# Mutating an antibody against Fusobacterium tail protein X

A methionine on a strand of Fusobacterium tail protein X offers a binder both a hydrophobic side chain and a backbone available for hydrogen bonds. Acidic loops lie around it. The binder here is an antibody Fv.

Target: MKNELDTKVNVYITENGDTWDKVSYKVYGHGRMAAMLFHENPDFSSVVIFEDGVMLICPEEKRERSKELPEWIS

Starting design: VH: QVQLVQSGAEVKKPGASVKVSCRASGYTFTYYAISWVRQAPGQGLEWMGWIQPKDGNTDYSQKLQGRVTMTTDTSTNTVYMELRTLQSDDTAVYYCARDNAFGGGGGSYQLFSVWGQGTTVTVSS VL: DVVMTQSPLSLPVTLGQPASISCRSSQSLLDSYGLYLLNWFQQGPGQSPRRLIYKASVRSSGVPDRFSGSGSGTDFTLKISRVEAEDVGVYYCMQGLQSRATFGGGTKVEIK

The two are predicted to dock like this:
């Protein structure tokens, strides 16, 4: 993994029909940050489906550099 | 349905003040900033300022700083814009527009998703 | 303040033909998050403005797909692929990046 220090995007402006999971996919490329997005944006905690124009704080995704790989299999 | 309904037309003399209301419905009032934009006859659009209903924070255009005050009444989901010391070049249609929602406070990105019907203010001697 | 310059100022078009409106900003509209906060509005005769496009290229809900926005940096374009009678009116671009929005001077679209 080459860019261990650079997970960008601190703000996302929603589009009509976005959900927390969809925003996670759009911002981070996967759904795993949906819960973090929800917790970092408590003013919108009752929203299930967004209108356009909601500005969400998108925290930097933390990843384990030293423990991850690879221990895995082979 | 998201709606912004504005108060009726006003005719004023130079030096007077005008206070225009904008009542919001169909969405969570405190989630979105409201901007005011005006349009002089035959002219383009000019941003005046915004207010965030959640905390009352405002920002006004430099041209109007000192003459404009925006307030809210969250019990009626209404924003007010007051323009003081009116001059003839303040004659315009005044619009309120729903701006962006921002969970950390004020609205720094302006998107104007929904507009009110406009309020004509005429200033004549 | 960011100056927004539209062209043309007047655009007579034949029904069913394409139309293209240009908007240029005095500085880049790219924010620190990689977004272009350029908006397009339509104002029909005697009506309030209506947002057509935000984030340079995203259509607002209910806007027909004959409207499209494109561009980057300082140069942006609104296209109408097939003009209809209801499309007459004045079109404005607006920058929403700086906390004090500024509008282009407008482009009047008429059927001719």
């Amino acid at each position: 993994m080459k860019n261990e220090l650079d997970t960008k995007v601190n703000v996302y402006i929603t589009e009509n029909g976005d959900t927390w999971d969809k925003v996670s996919y759009k911002v981070y490329g996967h759904g795993r940050m949906a819960a973090m997005l929800f917790h970092e944006n408590p003013d919108f905690s009752s929203v299930v489906i967004f209108e356009d124009g909601v500005m969400l704080i998108c925290p930097e995704e933390k990843r384990e550099r030293s423990k991850e790989l690879p221990e895995w299999i082979s | 349905q998201v709606q912004l309904v504005q108060s009726g037309a006003e005719v004023k003399k130079p030096g007077a003040s005008v206070k225009v209301s904008c009542r919001a419905s169909g969405y969570t009032f405190t989630y979105y900033a409201i901007s005011w934009v005006r349009q002089a006859p035959g002219q383009g659009l000019e941003w005046m300022g915004w207010i965030q209903p959640k905390d009352g924070n405002t920002d006004y255009s430099q041209k109007l700083q000192g003459r404009v005050t925006m307030t809210t009444d969250t019990s009626t989901n209404t924003v007010y814009m007051e323009l003081r010391t009116l001059q003839s070049d303040d004659t315009a249609v005044y619009y309120c527009a729903r701006d962006n929602a921002f969970g950390g406070g004020g609205g720094s990105y302006q998107l104007f998703s929904v507009w009110g019907q406009g309020t004509t203010v005429t200033v004549s001697s | 303040d960011v100056v927004m310059t539209q062209s043309p100022l007047s655009l007579p078009v034949t029904l069913g033909q394409p139309a293209s409106i240009s908007c240029r900003s005095s500085q880049s509209l790219l924010d620190s998050y990689g977004l272009y906060l350029l908006n397009w509005f339509q104002q029909g005769p005697g009506q309030s403005p209506r947002r057509l496009i935000y984030k340079a290229s995203v259509r607002s809900s209910g806007v027909p797909d004959r409207f499209s926005g494109s561009g980057s940096g300082t140069d942006f374009t609104l296209k109408i692929s097939r003009v209809e009678a209801e499309d007459v009116g004045v079109y404005y671009c607006m920058q929403g990046l700086q906390s004090r929005a500024t509008f282009g001077g407008g482009t009047k679209v008429e059927i001719k």

All structures and binding effects described here are computed predictions, with none measured. H: and L: mark the binder's heavy and light chains, target residues have no prefix, and numbering is sequential along each chain.

Initially, H:Ala101 in CDR-H3 forms backbone hydrogen bonds with that methionine, Met55, and with Gly53. Salt bridges join H:Lys54 to Asp43, H:Arg98 to Glu51, L:Arg51 to Asp52 and L:Lys55 to Glu15. Each mutant is built from, and compared with, the best design so far, and only improvements are carried forward.

## H:p.Tyr31His/H:p.Ser108Trp

Problem: What happens to affinity when these mutations are introduced?

Solution: Predicted affinity holds about steady. H:Tyr31 lies against Phe44 and hydrogen-bonds to Ser46 and the Asp43 backbone, while H:Ser108 has no stable contact. The mutant cannot be placed reliably, so contacts do not explain this tolerance.

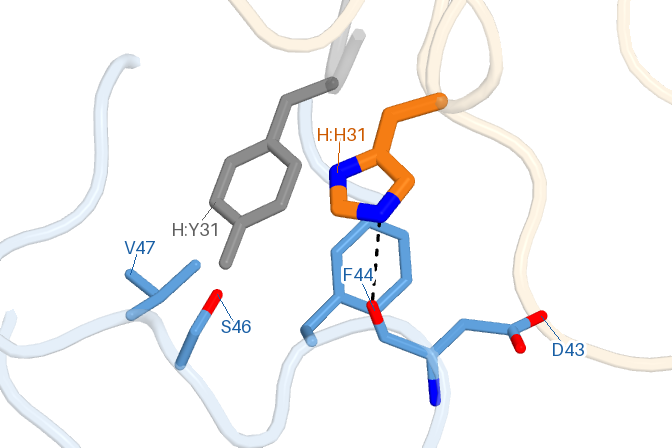
H:p.Tyr31His near Asp43, Phe44 and Ser46, with the old side chain gray, the new one orange and target residues blue. Dashes in these pictures mark polar contacts in a single prediction; the discussion ignores those that don't recur across predictions.

## H:p.Leu111Val/L:p.Leu37Met

Problem: Does this mutant bind better than the best design so far?

Solution: No, predicted binding declines. H:Leu111 rests on Ile13 and Gly53, and L:Leu37 grazes Ile13. The shorter valine may not reach as well, but the mutant's pose is uncertain and either mutation could be responsible.

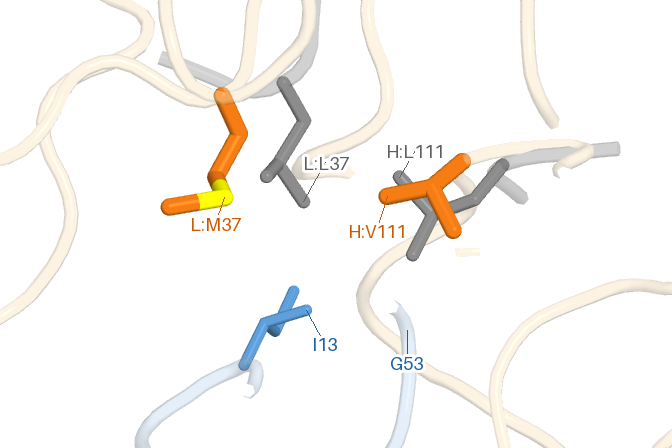
H:p.Leu111Val/L:p.Leu37Met with Ile13 and Gly53.

## L:p.Tyr54Asn/L:p.Val58Met

Problem: Is binding preserved, improved or reduced?

Solution: Reduced, in the prediction. Framework residue L:Tyr54 lies against Asp52, and L:Val58 in CDR-L2 against Glu15. Removing the ring may cost packing, though no dependable pose is available to support this.

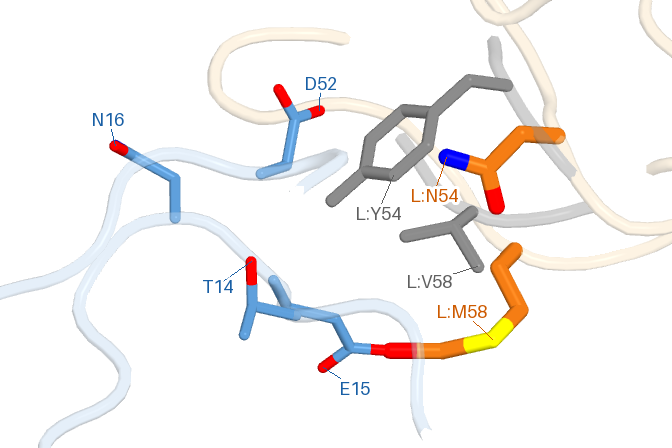
L:p.Tyr54Asn/L:p.Val58Met with Glu15 and Asp52.

## H:p.Tyr32Phe/H:p.Asn100Val

Problem: Is this a gain-of-affinity pair?

Solution: Yes, predicted affinity improves, and both mutations are kept. In CDR-H1, H:Phe32 settles against Glu51, which tyrosine only brushes. H:Val100 touches Met55 more lightly than asparagine does, and L:Tyr54 gains contact with Glu15. Both mutations remove polar groups, which may make this surface cheaper to bury.

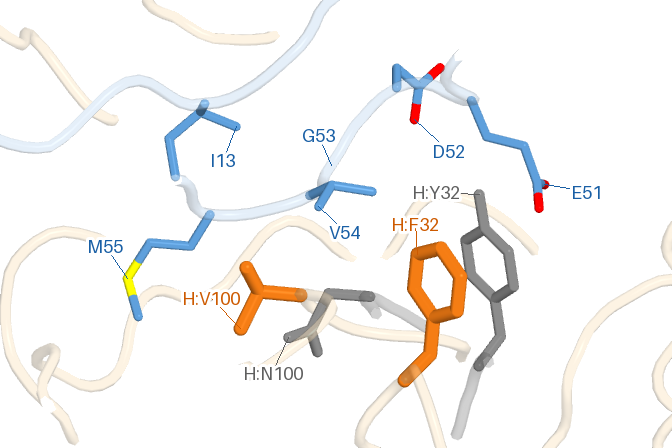
H:p.Tyr32Phe/H:p.Asn100Val with Glu51, Gly53 and Met55.

## H:p.Gly106Ile/L:p.Lys55Met

Problem: How does affinity respond to these mutations?

Solution: Predicted affinity falls. L:Lys55 gives up its Glu15 salt bridge and its hydrogen bond to the Ile13 backbone, and the new methionine meets target Val11 and Met55 instead. H:Ile106 finds no lasting partner. The binder shifts and loses the Asp43 salt bridge too, suggesting that the new contacts cannot repay the lost charge pairs.

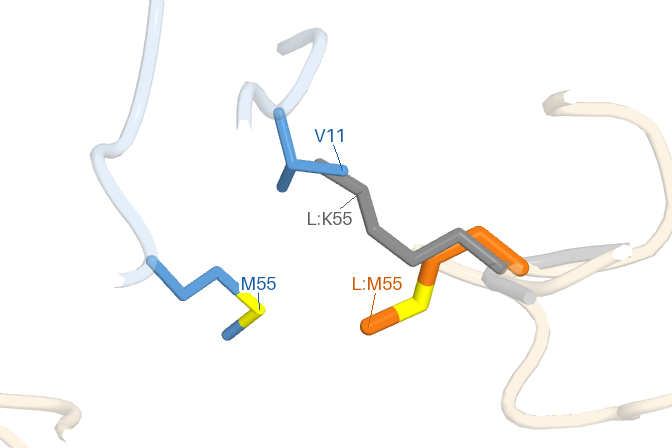
L:p.Lys55Met with target Val11 and Met55, the old binder overlaid on the new pose.

## H:p.Tyr109His/L:p.Leu35Ile

Problem: Compared with the best design so far, is binding improved?

Solution: No, modelled binding is on a par. H:His109 keeps tyrosine's contact with Met55 and adds Ile13, while L:Ile35 meets Ile13 as leucine does. A ring for a ring and one leucine isomer for another apparently preserve the packing.

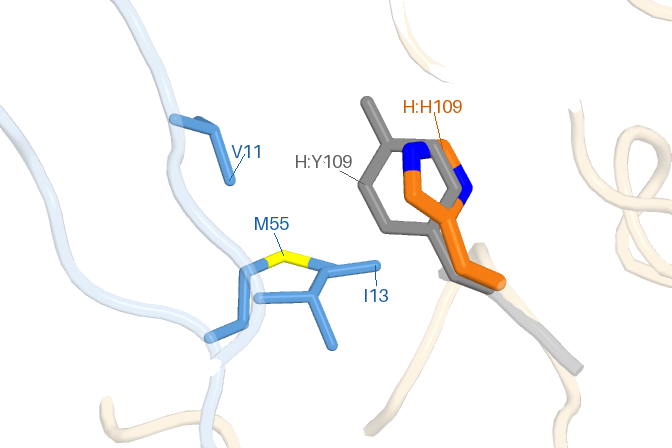
H:p.Tyr109His with Val11, Ile13 and Met55.

## H:p.Gly105Pro/H:p.Gly106Phe

Problem: Do these CDR-H3 mutations preserve, improve or reduce binding?

Solution: Predicted binding is preserved. The glycines scarcely engage the target, whereas H:Pro105 reaches Glu4 and H:Phe106 reaches Asn3, Met55 and Ile57. The contacts do not explain why this extra packing brings no gain.

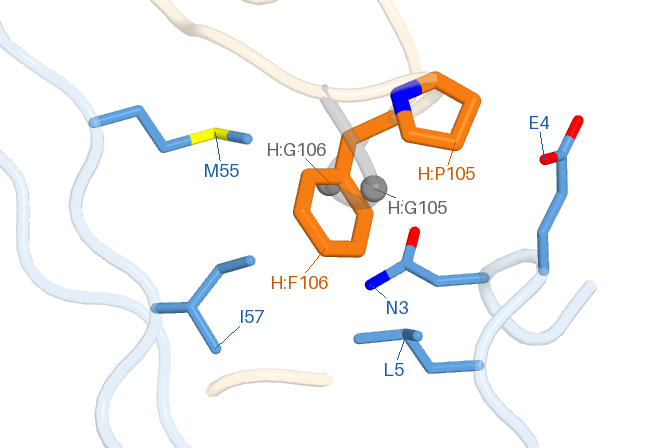
H:p.Gly105Pro/H:p.Gly106Phe with Asn3, Glu4, Met55 and Ile57.

## L:p.Tyr33Phe/L:p.Leu37Gln/L:p.Tyr54Phe

Problem: Does this mutant gain affinity?

Solution: No, computed affinity drops. Both phenylalanines keep the tyrosines' partners: Val9, Asn10 and Val11 for L:Phe33, and Glu15 and Asp52 for L:Phe54. Polar L:Gln37 loses leucine's faint contact with Ile13. These small differences leave the cause unclear.

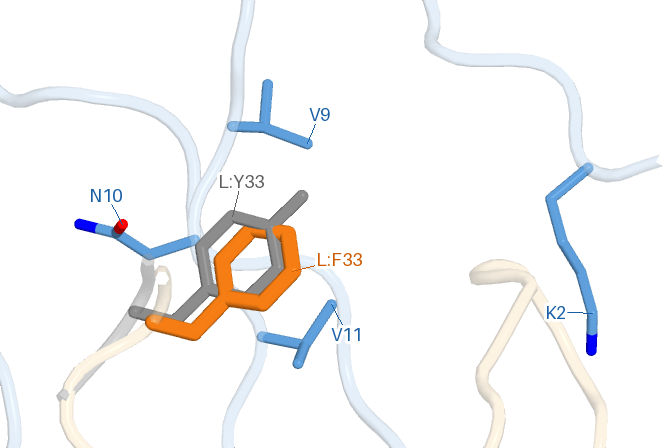
L:p.Tyr33Phe with Val9, Asn10 and Val11.

## H:p.Tyr109Phe/H:p.Leu111Lys

Problem: What happens to affinity with this pair?

Solution: Predicted affinity falls sharply. H:Tyr109 covers Met55 and H:Leu111 covers Gly53, but their replacements cannot be located with confidence. Since histidine is tolerated in place of H:Tyr109, burying lysine's charge beside the strand seems the likelier cause.

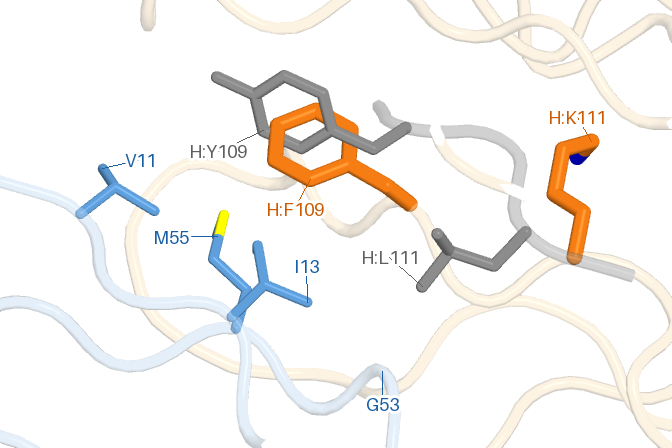
H:p.Tyr109Phe/H:p.Leu111Lys with Ile13, Gly53 and Met55.

## H:p.Ser108Tyr/L:p.Asp31Leu/L:p.Tyr33Phe

Problem: Does this version improve on the best design so far?

Solution: Yes, predicted binding improves, and all three mutations are kept. In CDR-L1, L:Leu31 reaches Val11, where aspartate has no stable contact. L:Phe33 keeps Asn10 but trades Val9 and Val11 for Val27 and Cys58. H:Tyr108, like serine, has no regular partner. L:Phe33 also appears in a mutant that fares worse, so replacing a charge with leucine beside hydrophobic Val11 is a plausible, though unisolated, explanation.

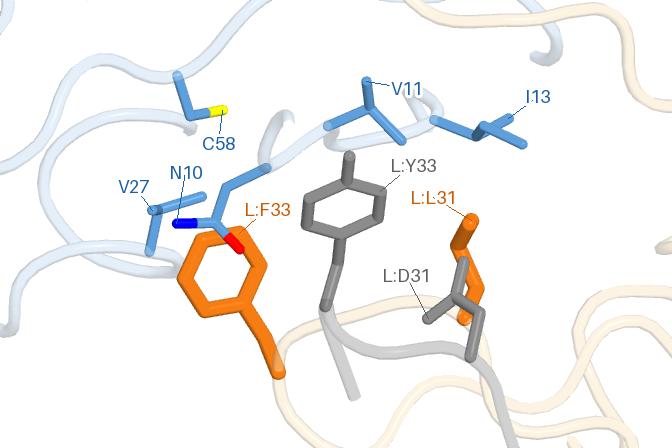
L:p.Asp31Leu/L:p.Tyr33Phe with Asn10, Val11, Val27 and Cys58, the old binder overlaid on the new pose.

## H:p.Ala101Leu/L:p.Phe33Tyr

Problem: Is binding preserved, improved or reduced after these mutations?

Solution: Greatly reduced, as modelled. H:Ala101 fits against Phe44 and Val54 while its backbone pairs with Gly53 and Met55. Leucine loses those hydrogen bonds and only skims the surface, probably because its bulk holds the backbones apart. L:Tyr33 hydrogen-bonds to Asn10 but leaves Val27 and Cys58, which may also contribute.

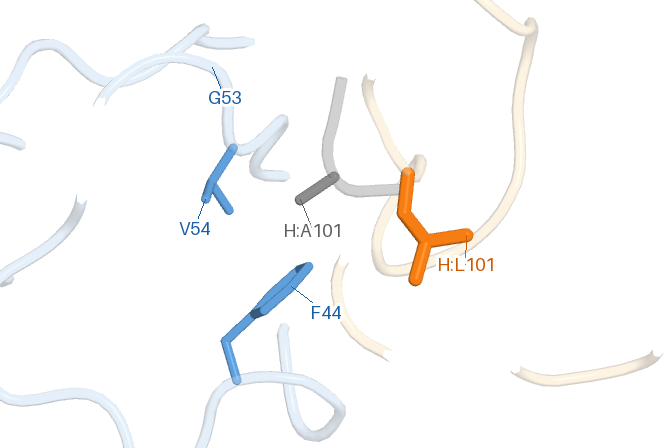
H:p.Ala101Leu with Phe44, Gly53 and Val54.

## H:p.Tyr27Phe/H:p.Leu111Thr/H:p.Ser113Glu

Problem: Is this a gain-of-affinity combination?

Solution: No, it reduces predicted affinity. H:Phe27 grazes Glu51 as tyrosine does, H:Thr111 loses most of leucine's packing on Ile13 and Gly53, and H:Glu113 brings negative charge close to Asp52. The binder moves, breaking the Asp43 and Glu51 salt bridges. Repulsion and poorer packing may both matter.

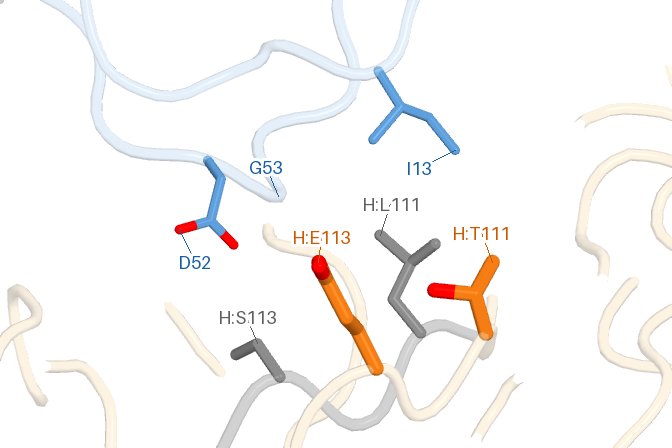
H:p.Leu111Thr/H:p.Ser113Glu with Ile13, Asp52 and Gly53.

## H:p.Phe32Met/H:p.Lys54Arg/L:p.Ser99Ala

Problem: What do these mutations do to affinity?

Solution: Computed affinity falls steeply. H:Met32 loses the ring's contact with Glu51 and merely brushes Asp52, Gly53 and Val54. H:Arg54 retains the Asp43 salt bridge, and neither L:Ser99 nor its replacement holds the target. The missing ring is therefore the leading suspect.

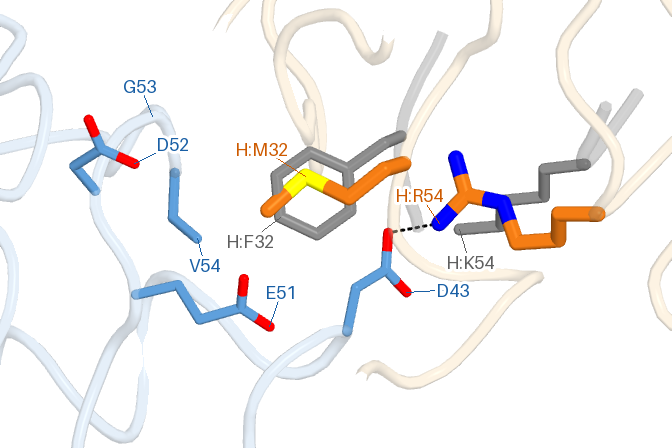
H:p.Phe32Met/H:p.Lys54Arg with Asp43, Glu51 and Asp52.

## H:p.Val100Met/H:p.Gly105Tyr/L:p.Tyr54Ser

Problem: Is binding better than in the best design so far?

Solution: No, predicted binding declines greatly. Replacing glancing contacts, H:Met100 presses on Ile13, Gly53 and Met55, and H:Tyr105 on Ile57. However, L:Ser54 loses Glu15 and Asp52, H:Leu111 leaves Gly53, and L:Phe33 leaves Asn10 and Val27. The added bulk may displace existing packing, compounding the loss of the L:Tyr54 ring.

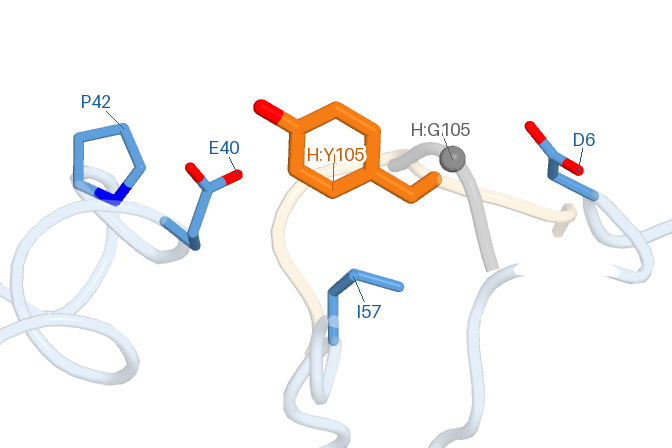
H:p.Gly105Tyr with Asp6, Glu40, Pro42 and Ile57.

## H:p.Phe32Asp/H:p.Gly103His/H:p.Gly106Arg

Problem: Does this mutant preserve, improve or reduce binding?

Solution: Predicted binding is much reduced. H:Asp32 loses the ring's contact with Glu51, plausibly repelled by that acidic loop. Where the glycines touch only lightly, H:His103 meets Asp43 and Phe44, and H:Arg106 forms a backbone hydrogen bond with Glu4. The binder shifts, however, and both H:Tyr31 and H:Ala101 lose their packing against Phe44.

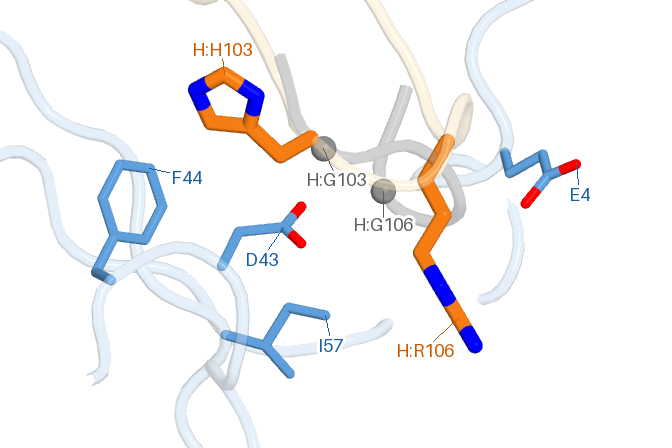
H:p.Gly103His/H:p.Gly106Arg with Glu4, Asp43 and Phe44, the old binder overlaid on the new pose.

## H:p.Phe102Asn/L:p.Leu35Ile

Problem: Does this pair raise affinity?

Solution: Yes, predicted affinity improves, and both mutations are kept. H:Asn102 lies against Met55 as phenylalanine does. L:Ile35 rests on Tyr12, where leucine only grazes Val11 and Tyr12. That closer fit may help, but L:Ile35 accompanies no gain in an earlier mutant, so the benefit may depend on the altered CDR-L1 or on the asparagine.

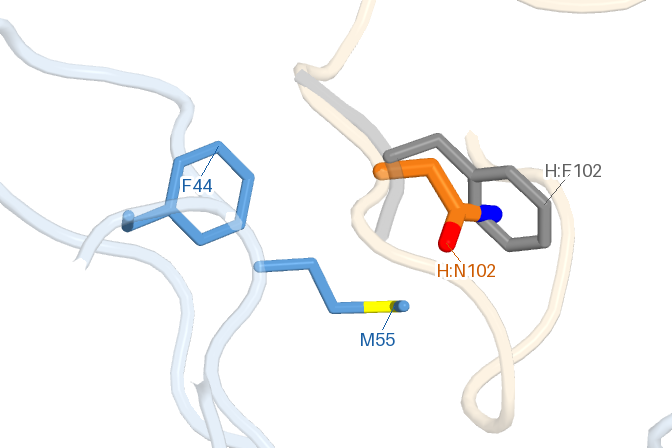
H:p.Phe102Asn with Phe44 and Met55.

## H:p.Gly104Ser/H:p.Gly106Asp/L:p.Val58Asn

Problem: What happens to affinity in this mutant?

Solution: Predicted affinity falls. H:Ser104 brushes Asp43 instead of Ile57, H:Asp106 loses glycine's light contacts with Val11, Met55 and Ile57, and L:Asn58 still meets Glu15. Aspartate may suit that hydrophobic patch poorly, though the contacts single out no cause.

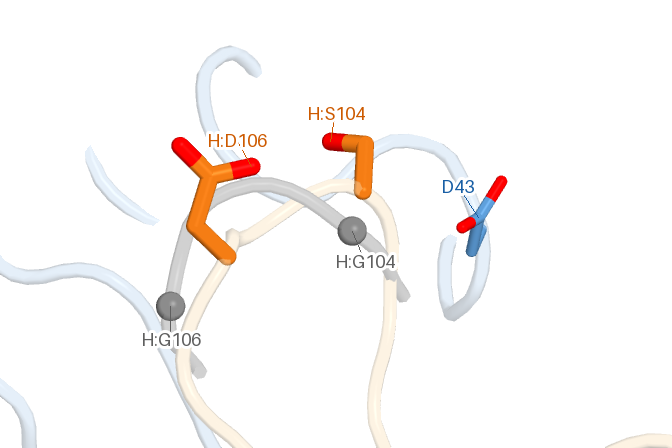
H:p.Gly104Ser/H:p.Gly106Asp with Asp43, the old binder overlaid on the new pose.

## The final design and what the target wants

The best design overall carries H:p.Tyr32Phe/H:p.Asn100Val/H:p.Phe102Asn/H:p.Ser108Tyr and L:p.Asp31Leu/L:p.Tyr33Phe/L:p.Leu35Ile. It is predicted to bind far better than the starting design, with a confidently modelled interface.

Final design: VH: QVQLVQSGAEVKKPGASVKVSCRASGYTFTYFAISWVRQAPGQGLEWMGWIQPKDGNTDYSQKLQGRVTMTTDTSTNTVYMELRTLQSDDTAVYYCARDVANGGGGGYYQLFSVWGQGTTVTVSS VL: DVVMTQSPLSLPVTLGQPASISCRSSQSLLLSFGIYLLNWFQQGPGQSPRRLIYKASVRSSGVPDRFSGSGSGTDFTLKISRVEAEDVGVYYCMQGLQSRATFGGGTKVEIK

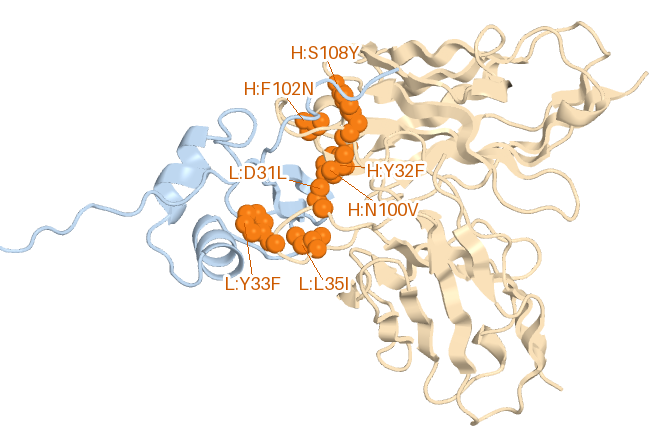
The final complex, with the target pale blue, the binder pale orange and the mutated side chains as orange spheres.

The predictions favor a small residue at H:101, letting the backbone pair with Gly53 and Met55, with leucine nearby at H:111. They favor hydrophobic side chains at L:31, L:33 and L:35 along the stretch from Asn10 to Ile13, and aromatic rings at H:32 and L:54 against the acidic loops. Positive charges at H:54, H:98, L:51 and L:55 complement those loops. Histidine appears tolerated at H:31 and H:109, and H:102 needs no ring.

Because the mutations come in groups, these preferences remain inferences. The predictions argue against bulk at H:101, shorter or charged residues at H:111, removal of the L:Lys55 charge, and new acids near Glu51 and Asp52. Extra contacts from the glycine-rich part of CDR-H3 bring no predicted gain in these mutants.